The target is an RNA-binding protein from Bacilli.

Target sequence: MKTHYLKIAPIFYRDVVSGKKKFEIRVNDRNFLEGDHLILHEYENGEYTGNEVEVLVTYIPDFPLPDDYVVMGIELYKEESQ

Starting antibody Fv, numbered sequentially along each chain: VH: DVQLQESGPSLVKPSQTLSLTCSVTGDSITSGIWSWIRKFPGNRLEYMGYVRDRESTNYNPSLKSRISITRDTSKNQYYLDLNSVTTEDTATYYCANLRSQYWGQGTLVTVSA VL: DIVLTQSPATLSVTPGNSVSLSCRASQSIDDLLHWYQQKSHESPRLLIKFASALESGIPSRFSGSGSGTDFTLSINSVETEDFGMYFCQQIYDDNYTFGGGTKLEIK

A model of the two together, with the target as the first chain:
Amino acid sequence: MKTHYLKIAPIFYRDVVSGKKKFEIRVNDRNFLEGDHLILHEYENGEYTGNEVEVLVTYIPDFPLPDDYVVMGIELYKEESQ
Amino acid sequence: DVQLQESGPSLVKPSQTLSLTCSVTGDSITSGIWSWIRKFPGNRLEYMGYVRDRESTNYNPSLKSRISITRDTSKNQYYLDLNSVTTEDTATYYCANLRSQYWGQGTLVTVSA
Amino acid sequence: DIVLTQSPATLSVTPGNSVSLSCRASQSIDDLLHWYQQKSHESPRLLIKFASALESGIPSRFSGSGSGTDFTLSINSVETEDFGMYFCQQIYDDNYTFGGGTKLEIK
Repeated sequence: MKTHYLKIAPIFYRDVVSGKKKFEIRVNDRNFLEGDHLILHEYENGEYTGNEVEVLVTYIPDFPLPDDYVVMGIELYKEESQ
Repeated sequence: DVQLQESGPSLVKPSQTLSLTCSVTGDSITSGIWSWIRKFPGNRLEYMGYVRDRESTNYNPSLKSRISITRDTSKNQYYLDLNSVTTEDTATYYCANLRSQYWGQGTLVTVSA
Repeated sequence: DIVLTQSPATLSVTPGNSVSLSCRASQSIDDLLHWYQQKSHESPRLLIKFASALESGIPSRFSGSGSGTDFTLSINSVETEDFGMYFCQQIYDDNYTFGGGTKLEIK
């Protein structure tokens, strides 16, 4: 299990946080695997906004895409509660 | 107000296990990524590894055979165990949460006969 | 493993002058690089996030640039409190390795 930092644009950030956007499409430059965590840092106009959200990679289709792209099913990560 | 504080022995003999505790106040360790970092006498920093929720860990490959990082959420503490130490493990050891940038003050551990 | 090579190992500067510190990664890490300062007897202090984003409370004379493999920390008009160690750290993978450091000292 690995944790990866990725940029995300504000419109997609909002859709991930709301639960509307349940996937990410990225160049597979990290060898993403199911069970990996993504920390999505909101980035706008050359600057990080300070907002971030963590998601769990739940599913990676075995379907080849051009230019080493990968589709990742994601869900908001719910950490343990006390 | 989040505080991290390292505790444990300041002197450990070669071949023994170095064991340190990080006590966390002001935040719960049930969430987040809780790391150990060390600084050698030559001012070089080494990332050692982390523990996170569900006891998931990741370790520096150079230490993987000797290191264990664990937590006890009931005490709000996490731990470093480094087995089979040598004098080259002499360092200042820090606990840290790097995402929120909380650091302990560091504790010097000397490995000497 | 991702190796971060910092240069120079030691940089001597007269206060008031500007300097640049180099960090080179063994592979592309996008902009996923942080810069830290560590003074004697202190814990490391984050200066720059994500290659170029200034951390809250850090003086604006500090700046960072770069992406991919080559990164630079710049200090405009060095002040006496700036002397100490500077480290880059990659966060591209979760073995969050540090560079070997650059010592900034008074000339």

All structures and binding outcomes here are computed predictions, and none has been tested by experiment.

## Design 1: heavy-chain R99H

Changing R99 to histidine in CDR-H3 is predicted to be harmless. The arginine forms salt bridges with target E52 and E54 and rests against target I39. Histidine gives these up but hydrogen-bonds to E52, while heavy-chain R54 gains a hydrogen bond to target S81 and light-chain D93 a salt bridge with target K2. These gains may offset the loss. The starting design remains the reference, the best so far.

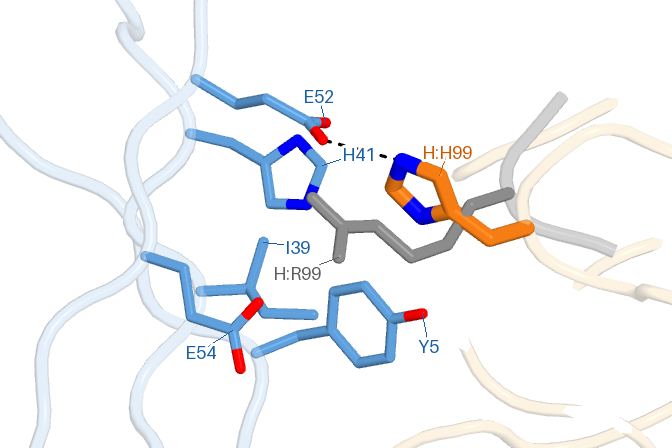
Heavy-chain R99H near target Y5, I39, H41, E52 and E54, with the old side chain gray, the new one orange and target residues blue. Dashes in these pictures mark polar contacts in a single prediction; only those that persist from model to model count as bonds in the text.

## Design 2: light-chain I91L

The CDR-L3 change I91L leaves predicted binding about the same. Both isomers lie against target Y5, offering a nonpolar surface to its ring. Light-chain D93 again pairs with target K2, without evident benefit, and the change is not kept.

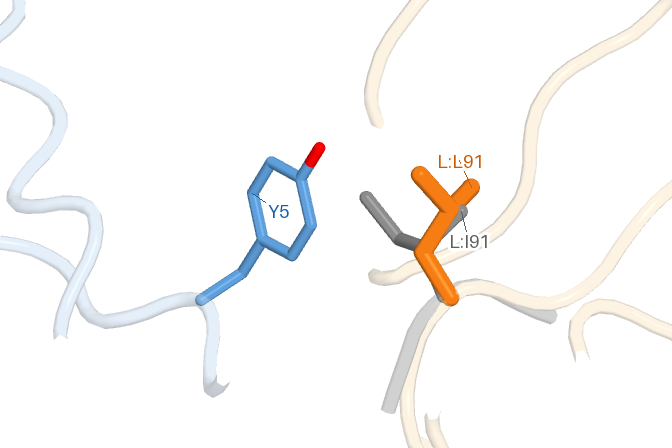
Light-chain I91L beside target Y5.

## Design 3: light-chain Y92I

Y92I, also in CDR-L3, is predicted to neither stabilize nor destabilize the complex. Isoleucine sits against target R30 as tyrosine did, suggesting that this contact does not require an aromatic ring. The reference keeps Y92.

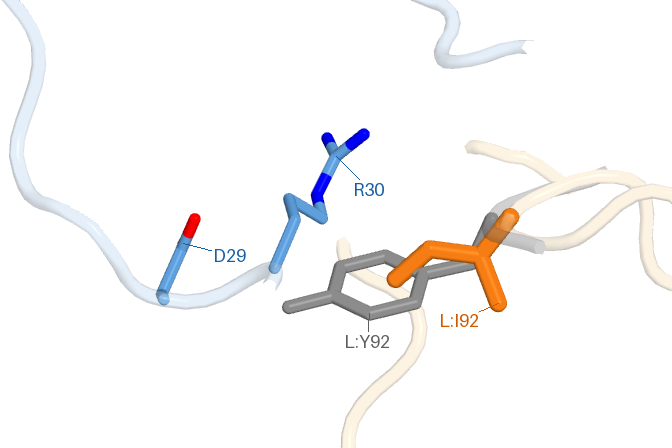
Light-chain Y92I near target D29 and R30.

## Design 4: heavy-chain Y50I

In CDR-H2, Y50I is predicted to be harmless. Tyrosine only grazes target T3, so little is lost when isoleucine makes no lasting contact. A new backbone hydrogen bond between heavy-chain R54 and target E80 brings no net gain, and Y50 stays.

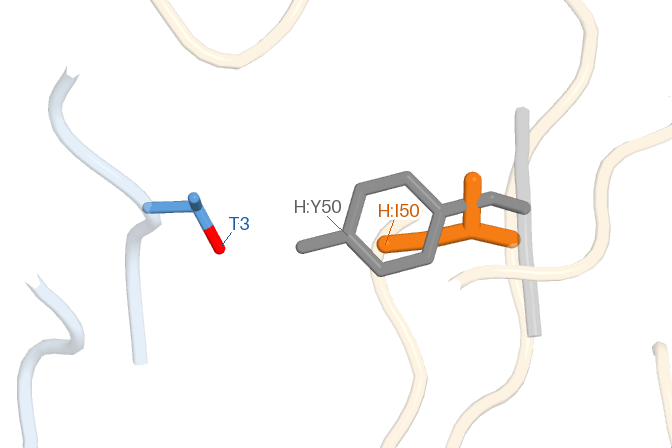
Heavy-chain Y50I near target T3.

## Design 5: light-chain D93E

Lengthening the CDR-L3 acid with D93E makes no appreciable difference to predicted binding. In the reference, aspartate just brushes target T3, and glutamate finds no consistent partner despite its longer reach. The change is set aside.

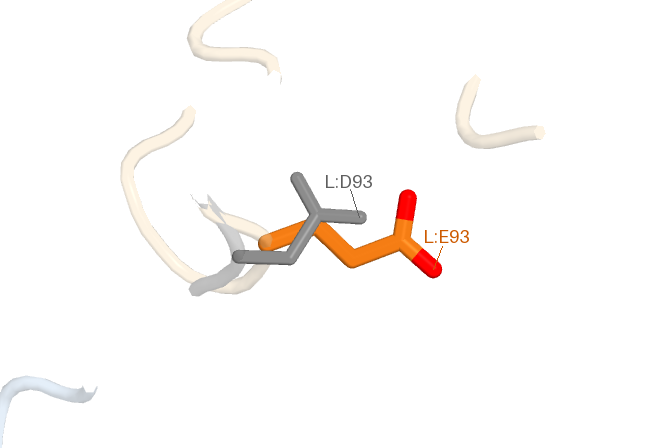
Light-chain D93E, with no target residue close enough to be drawn.

## Design 6: heavy-chain R54G

R54G in CDR-H2 is predicted to be harmless. Arginine has only marginal contact with target E80, and glycine has no steady contact. An opposite charge nearby thus seems to add little unless it forms a stable pair. Heavy-chain S31 also loses its hydrogen bond to target E79, at no apparent cost. The reference is unchanged.

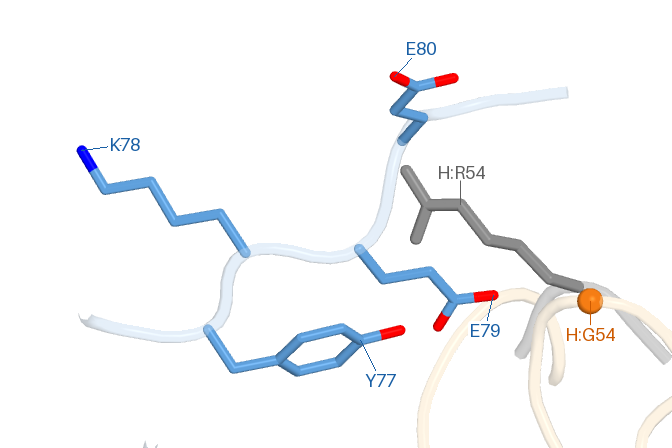
Heavy-chain R54G near target Y77, K78, E79 and E80.

## Design 7: heavy-chain N58S

Predicted binding holds steady with N58S in CDR-H2. Asparagine scarcely reaches target K2, and the shorter serine falls out of contact, as might be expected at the rim of an interface. N58 is retained.

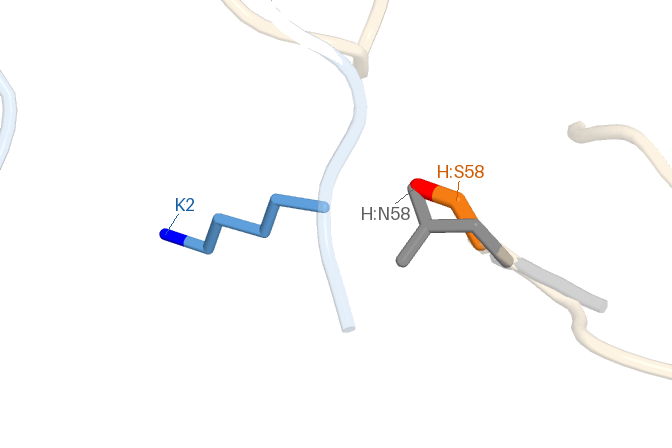
Heavy-chain N58S near target K2.

## Design 8: heavy-chain I33E

The CDR-H1 change I33E is predicted to stabilize the complex. Isoleucine merely leans on target T3, whereas glutamate hydrogen-bonds to it. Threonine carries a hydroxyl as well as a methyl group, and satisfying that polar group probably explains the gain. The salt bridge between light-chain D93 and target K2 also appears, but it did so in designs 1 and 2 without a net benefit. This design becomes the reference.

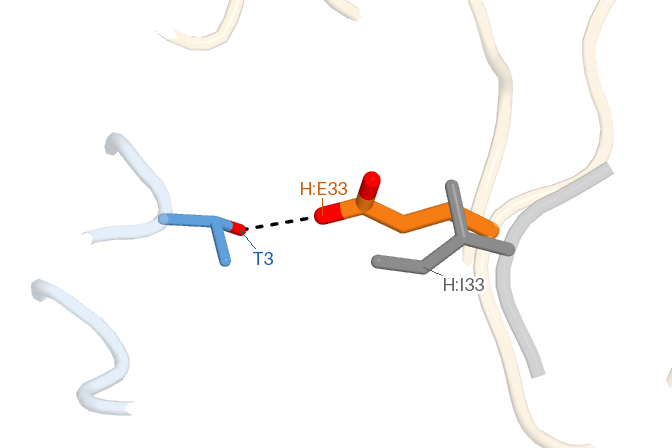
Heavy-chain I33E beside target T3.

## Design 9: light-chain I91L

Made now alongside heavy-chain E33, I91L is predicted to improve binding. Leucine lies against target Y5 just as isoleucine does, so the contacts do not explain the gain. Its different branching may fit the ring better in this setting. Comparison with design 2 suggests that a change's value can depend on the rest of the sequence. L91 joins E33 in the reference.

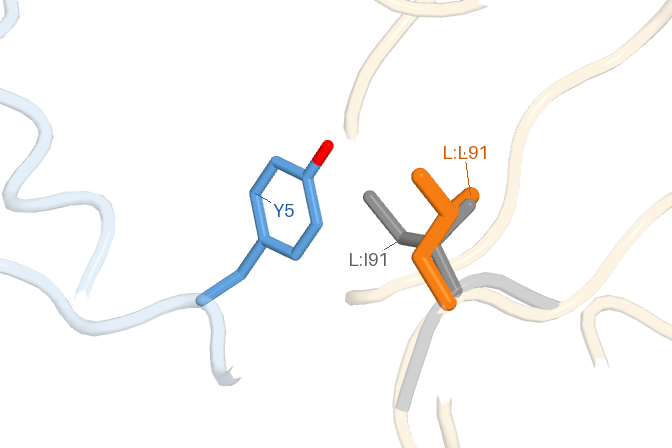
Light-chain I91L beside target Y5.

## Design 10: heavy-chain D53V

D53V in CDR-H2 is predicted to be harmful. Aspartate hydrogen-bonds to target Y77, although it also sits close to the like charge of target E80. Valine removes that repulsion and still touches both residues, but cannot form the hydrogen bond. The bond appears to be worth more than the relief, and D53 stays.

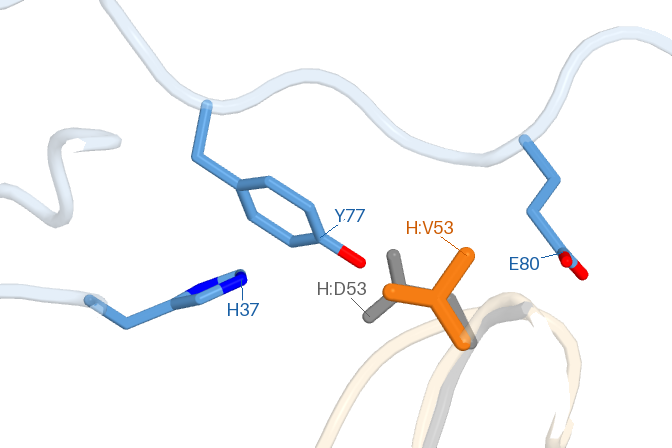
Heavy-chain D53V near target H37, Y77 and E80.

## Design 11: heavy-chain R52Y

Replacing R52 of CDR-H2 with tyrosine is predicted to impair binding. Arginine forms a salt bridge with target E54 and hydrogen-bonds to target T3 and H37. Tyrosine keeps the H37 interactions and reaches target M1, but loses the bond to T3 and offers E54 only a neutral hydrogen bond. The missing positive charge is a likely cause, and the change is dropped.

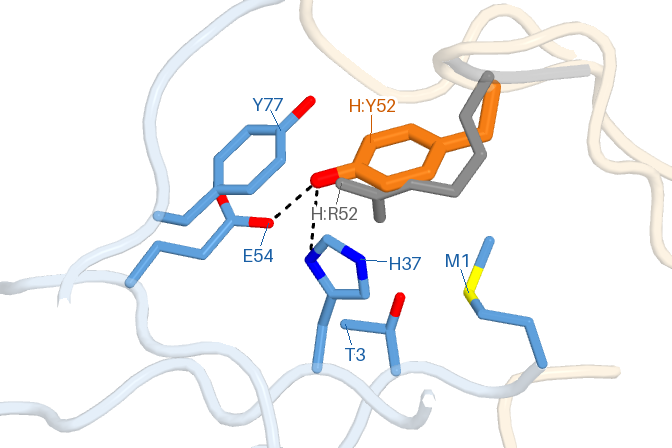
Heavy-chain R52Y among target M1, T3, H37, E54 and Y77.

## Design 12: heavy-chain R99N

R99N in CDR-H3 is predicted to destabilize the complex. The salt bridges with target E52 and E54 disappear, along with packing against target I39, leaving only glancing contact with target Y5 and E52. Unlike histidine in design 1, asparagine establishes no hydrogen bond to E52, perhaps because it is too short. The reference keeps R99.

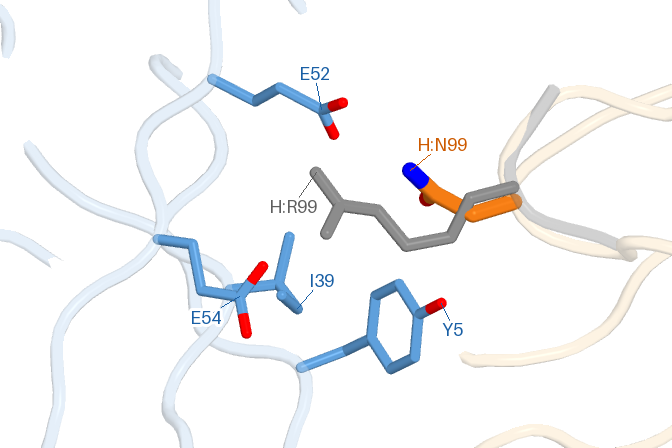
Heavy-chain R99N near target Y5, I39, E52 and E54.

## Design 13: light-chain Y96R

The CDR-L3 change Y96R is predicted to be harmful. Tyrosine packs against target Y5, whereas arginine leaves that ring and hardly reaches target T3. The disturbance spreads: heavy-chain E33 loses its packing and R52 its hydrogen bond at T3, and light-chain D93 loses its salt bridge with target K2. Heavy-chain G32 and D53 gain contacts with target E79, though for D53 this brings like charges together. Y96 may therefore help seat both chains, and it is retained.

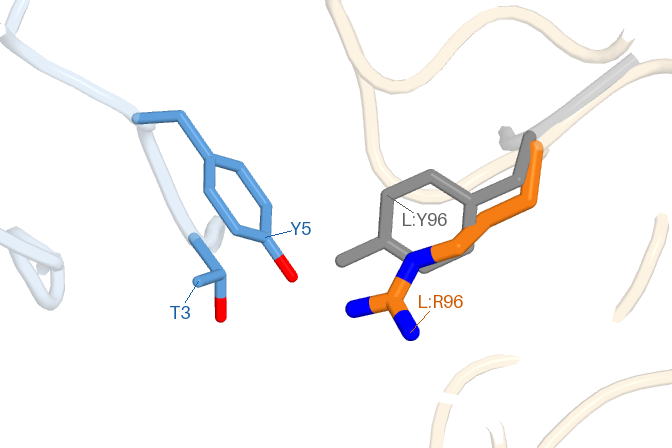
Light-chain Y96R near target T3 and Y5.

## Design 14: heavy-chain S31L

S31L in CDR-H1 is predicted to be helpful. Serine touches target Y77 and E79 and hydrogen-bonds to the latter. Leucine gives up that bond but spreads across target Y77, K78 and E79, where a ring and the carbon portions of charged side chains can support nonpolar packing. The heavy-chain G32 backbone also gains a hydrogen bond to Y77, and heavy-chain R99 settles against target Y5. A closer overall fit seems to outweigh the lost bond, and L31 enters the reference.

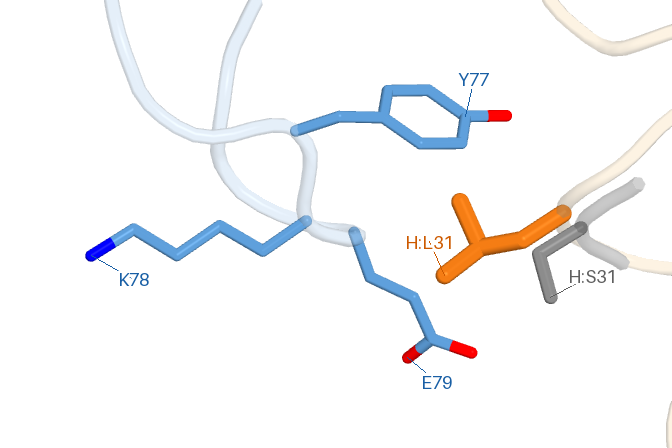
Heavy-chain S31L beside target Y77, K78 and E79.

## Design 15: heavy-chain R99M

Methionine in place of R99 in CDR-H3 is predicted to impair binding. It preserves packing against target I39 but loses contact with target Y5 and the salt bridges with target E52 and E54. Light-chain D30 moves away from the like charge of target D29, which is not enough to compensate. Taken with designs 1 and 12, this suggests that the position needs a polar bond to the acidic patch as well as length. R99 stays.

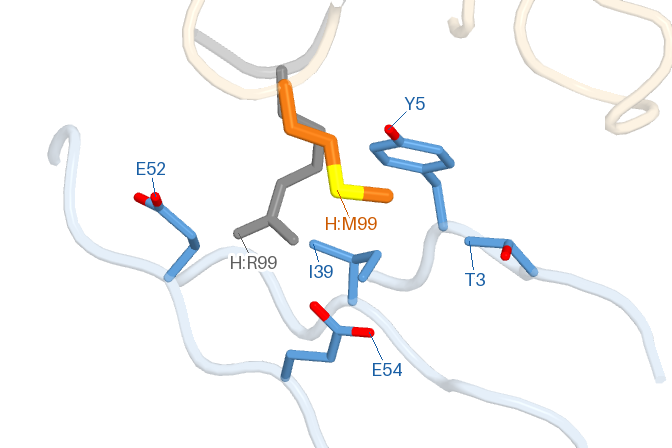
Heavy-chain R99M near target T3, Y5, I39, E52 and E54.

## Design 16: heavy-chain R52Y

With heavy-chain L31 now present, R52Y is again predicted to destabilize the complex. Tyrosine packs against target M1, H37 and Y77, but loses arginine's hydrogen bond to H37 and reduces the salt bridge with target E54 to a hydrogen bond. New contacts of heavy-chain Y50 with M1 and heavy-chain R54 with target E80 do not make up the difference. The lost charge pair is common to both R52Y designs, which strengthens the case for its importance. The reference keeps R52.

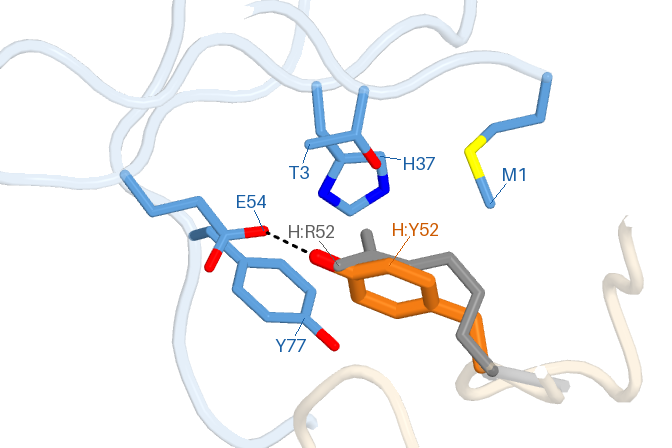
Heavy-chain R52Y among target M1, T3, H37, E54 and Y77.

## Design 17: heavy-chain E33D

Shortening the CDR-H1 acid with E33D is predicted to be harmful. Glutamate both touches and hydrogen-bonds to target T3, while aspartate, one methylene shorter, makes only faint contact. The backbone hydrogen bond from heavy-chain G32 to target Y77 is also lost. Reach appears to matter here, since negative charge alone does not suffice. E33 is retained.

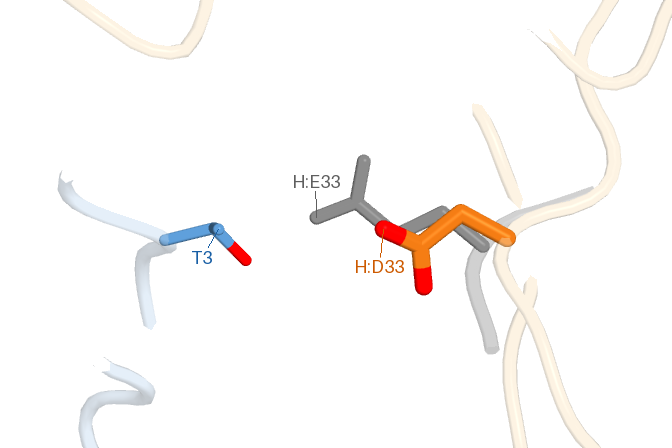
Heavy-chain E33D beside target T3.

## The resulting design

The best design is design 14, which carries heavy-chain S31L and I33E and light-chain I91L. It is predicted to bind far better than the starting antibody, and its interface is modelled with confidence.

Final sequences: VH: DVQLQESGPSLVKPSQTLSLTCSVTGDSITLGEWSWIRKFPGNRLEYMGYVRDRESTNYNPSLKSRISITRDTSKNQYYLDLNSVTTEDTATYYCANLRSQYWGQGTLVTVSA VL: DIVLTQSPATLSVTPGNSVSLSCRASQSIDDLLHWYQQKSHESPRLLIKFASALESGIPSRFSGSGSGTDFTLSINSVETEDFGMYFCQQLYDDNYTFGGGTKLEIK

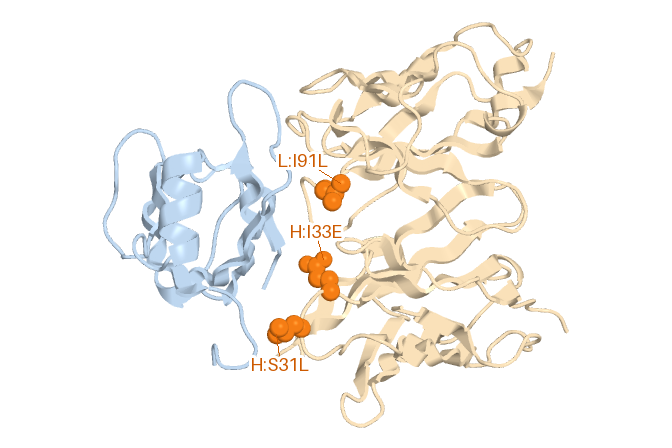
The whole final complex, with the target pale blue, the antibody pale orange and side chains that differ from the start as orange spheres.

## What the target wants from a binder

At the target's acidic strand residues E52 and E54, the predictions favor long, positive side chains: heavy-chain R52 and R99. Histidine is tolerated at 99 in the starting design, where it still hydrogen-bonds to E52. Target T3 favors a hydrogen-bond partner with enough reach, supplied by heavy-chain E33. Along target Y77 to E79, the preference is for nonpolar bulk at heavy-chain 31 and a hydrogen bond from heavy-chain D53 to Y77.

Target Y5 is best met by aromatic and aliphatic side chains, notably light-chain Y96 and L91, with light-chain L32 and F50 alongside. Light-chain D30, D31 and D94 pair with target R30, K7 and K2, respectively. These acids, like L32 and F50, were never varied, so their importance is inferred from contacts alone.

Heavy-chain 50, 54 and 58 and light-chain 92 and 93 tolerate the single changes tried, without predicted gain. The predictions argue against tyrosine at heavy-chain 52, asparagine or methionine at 99, valine at 53 and the shorter aspartate at 33, and against arginine at light-chain 96, beside the target's Y5 ring.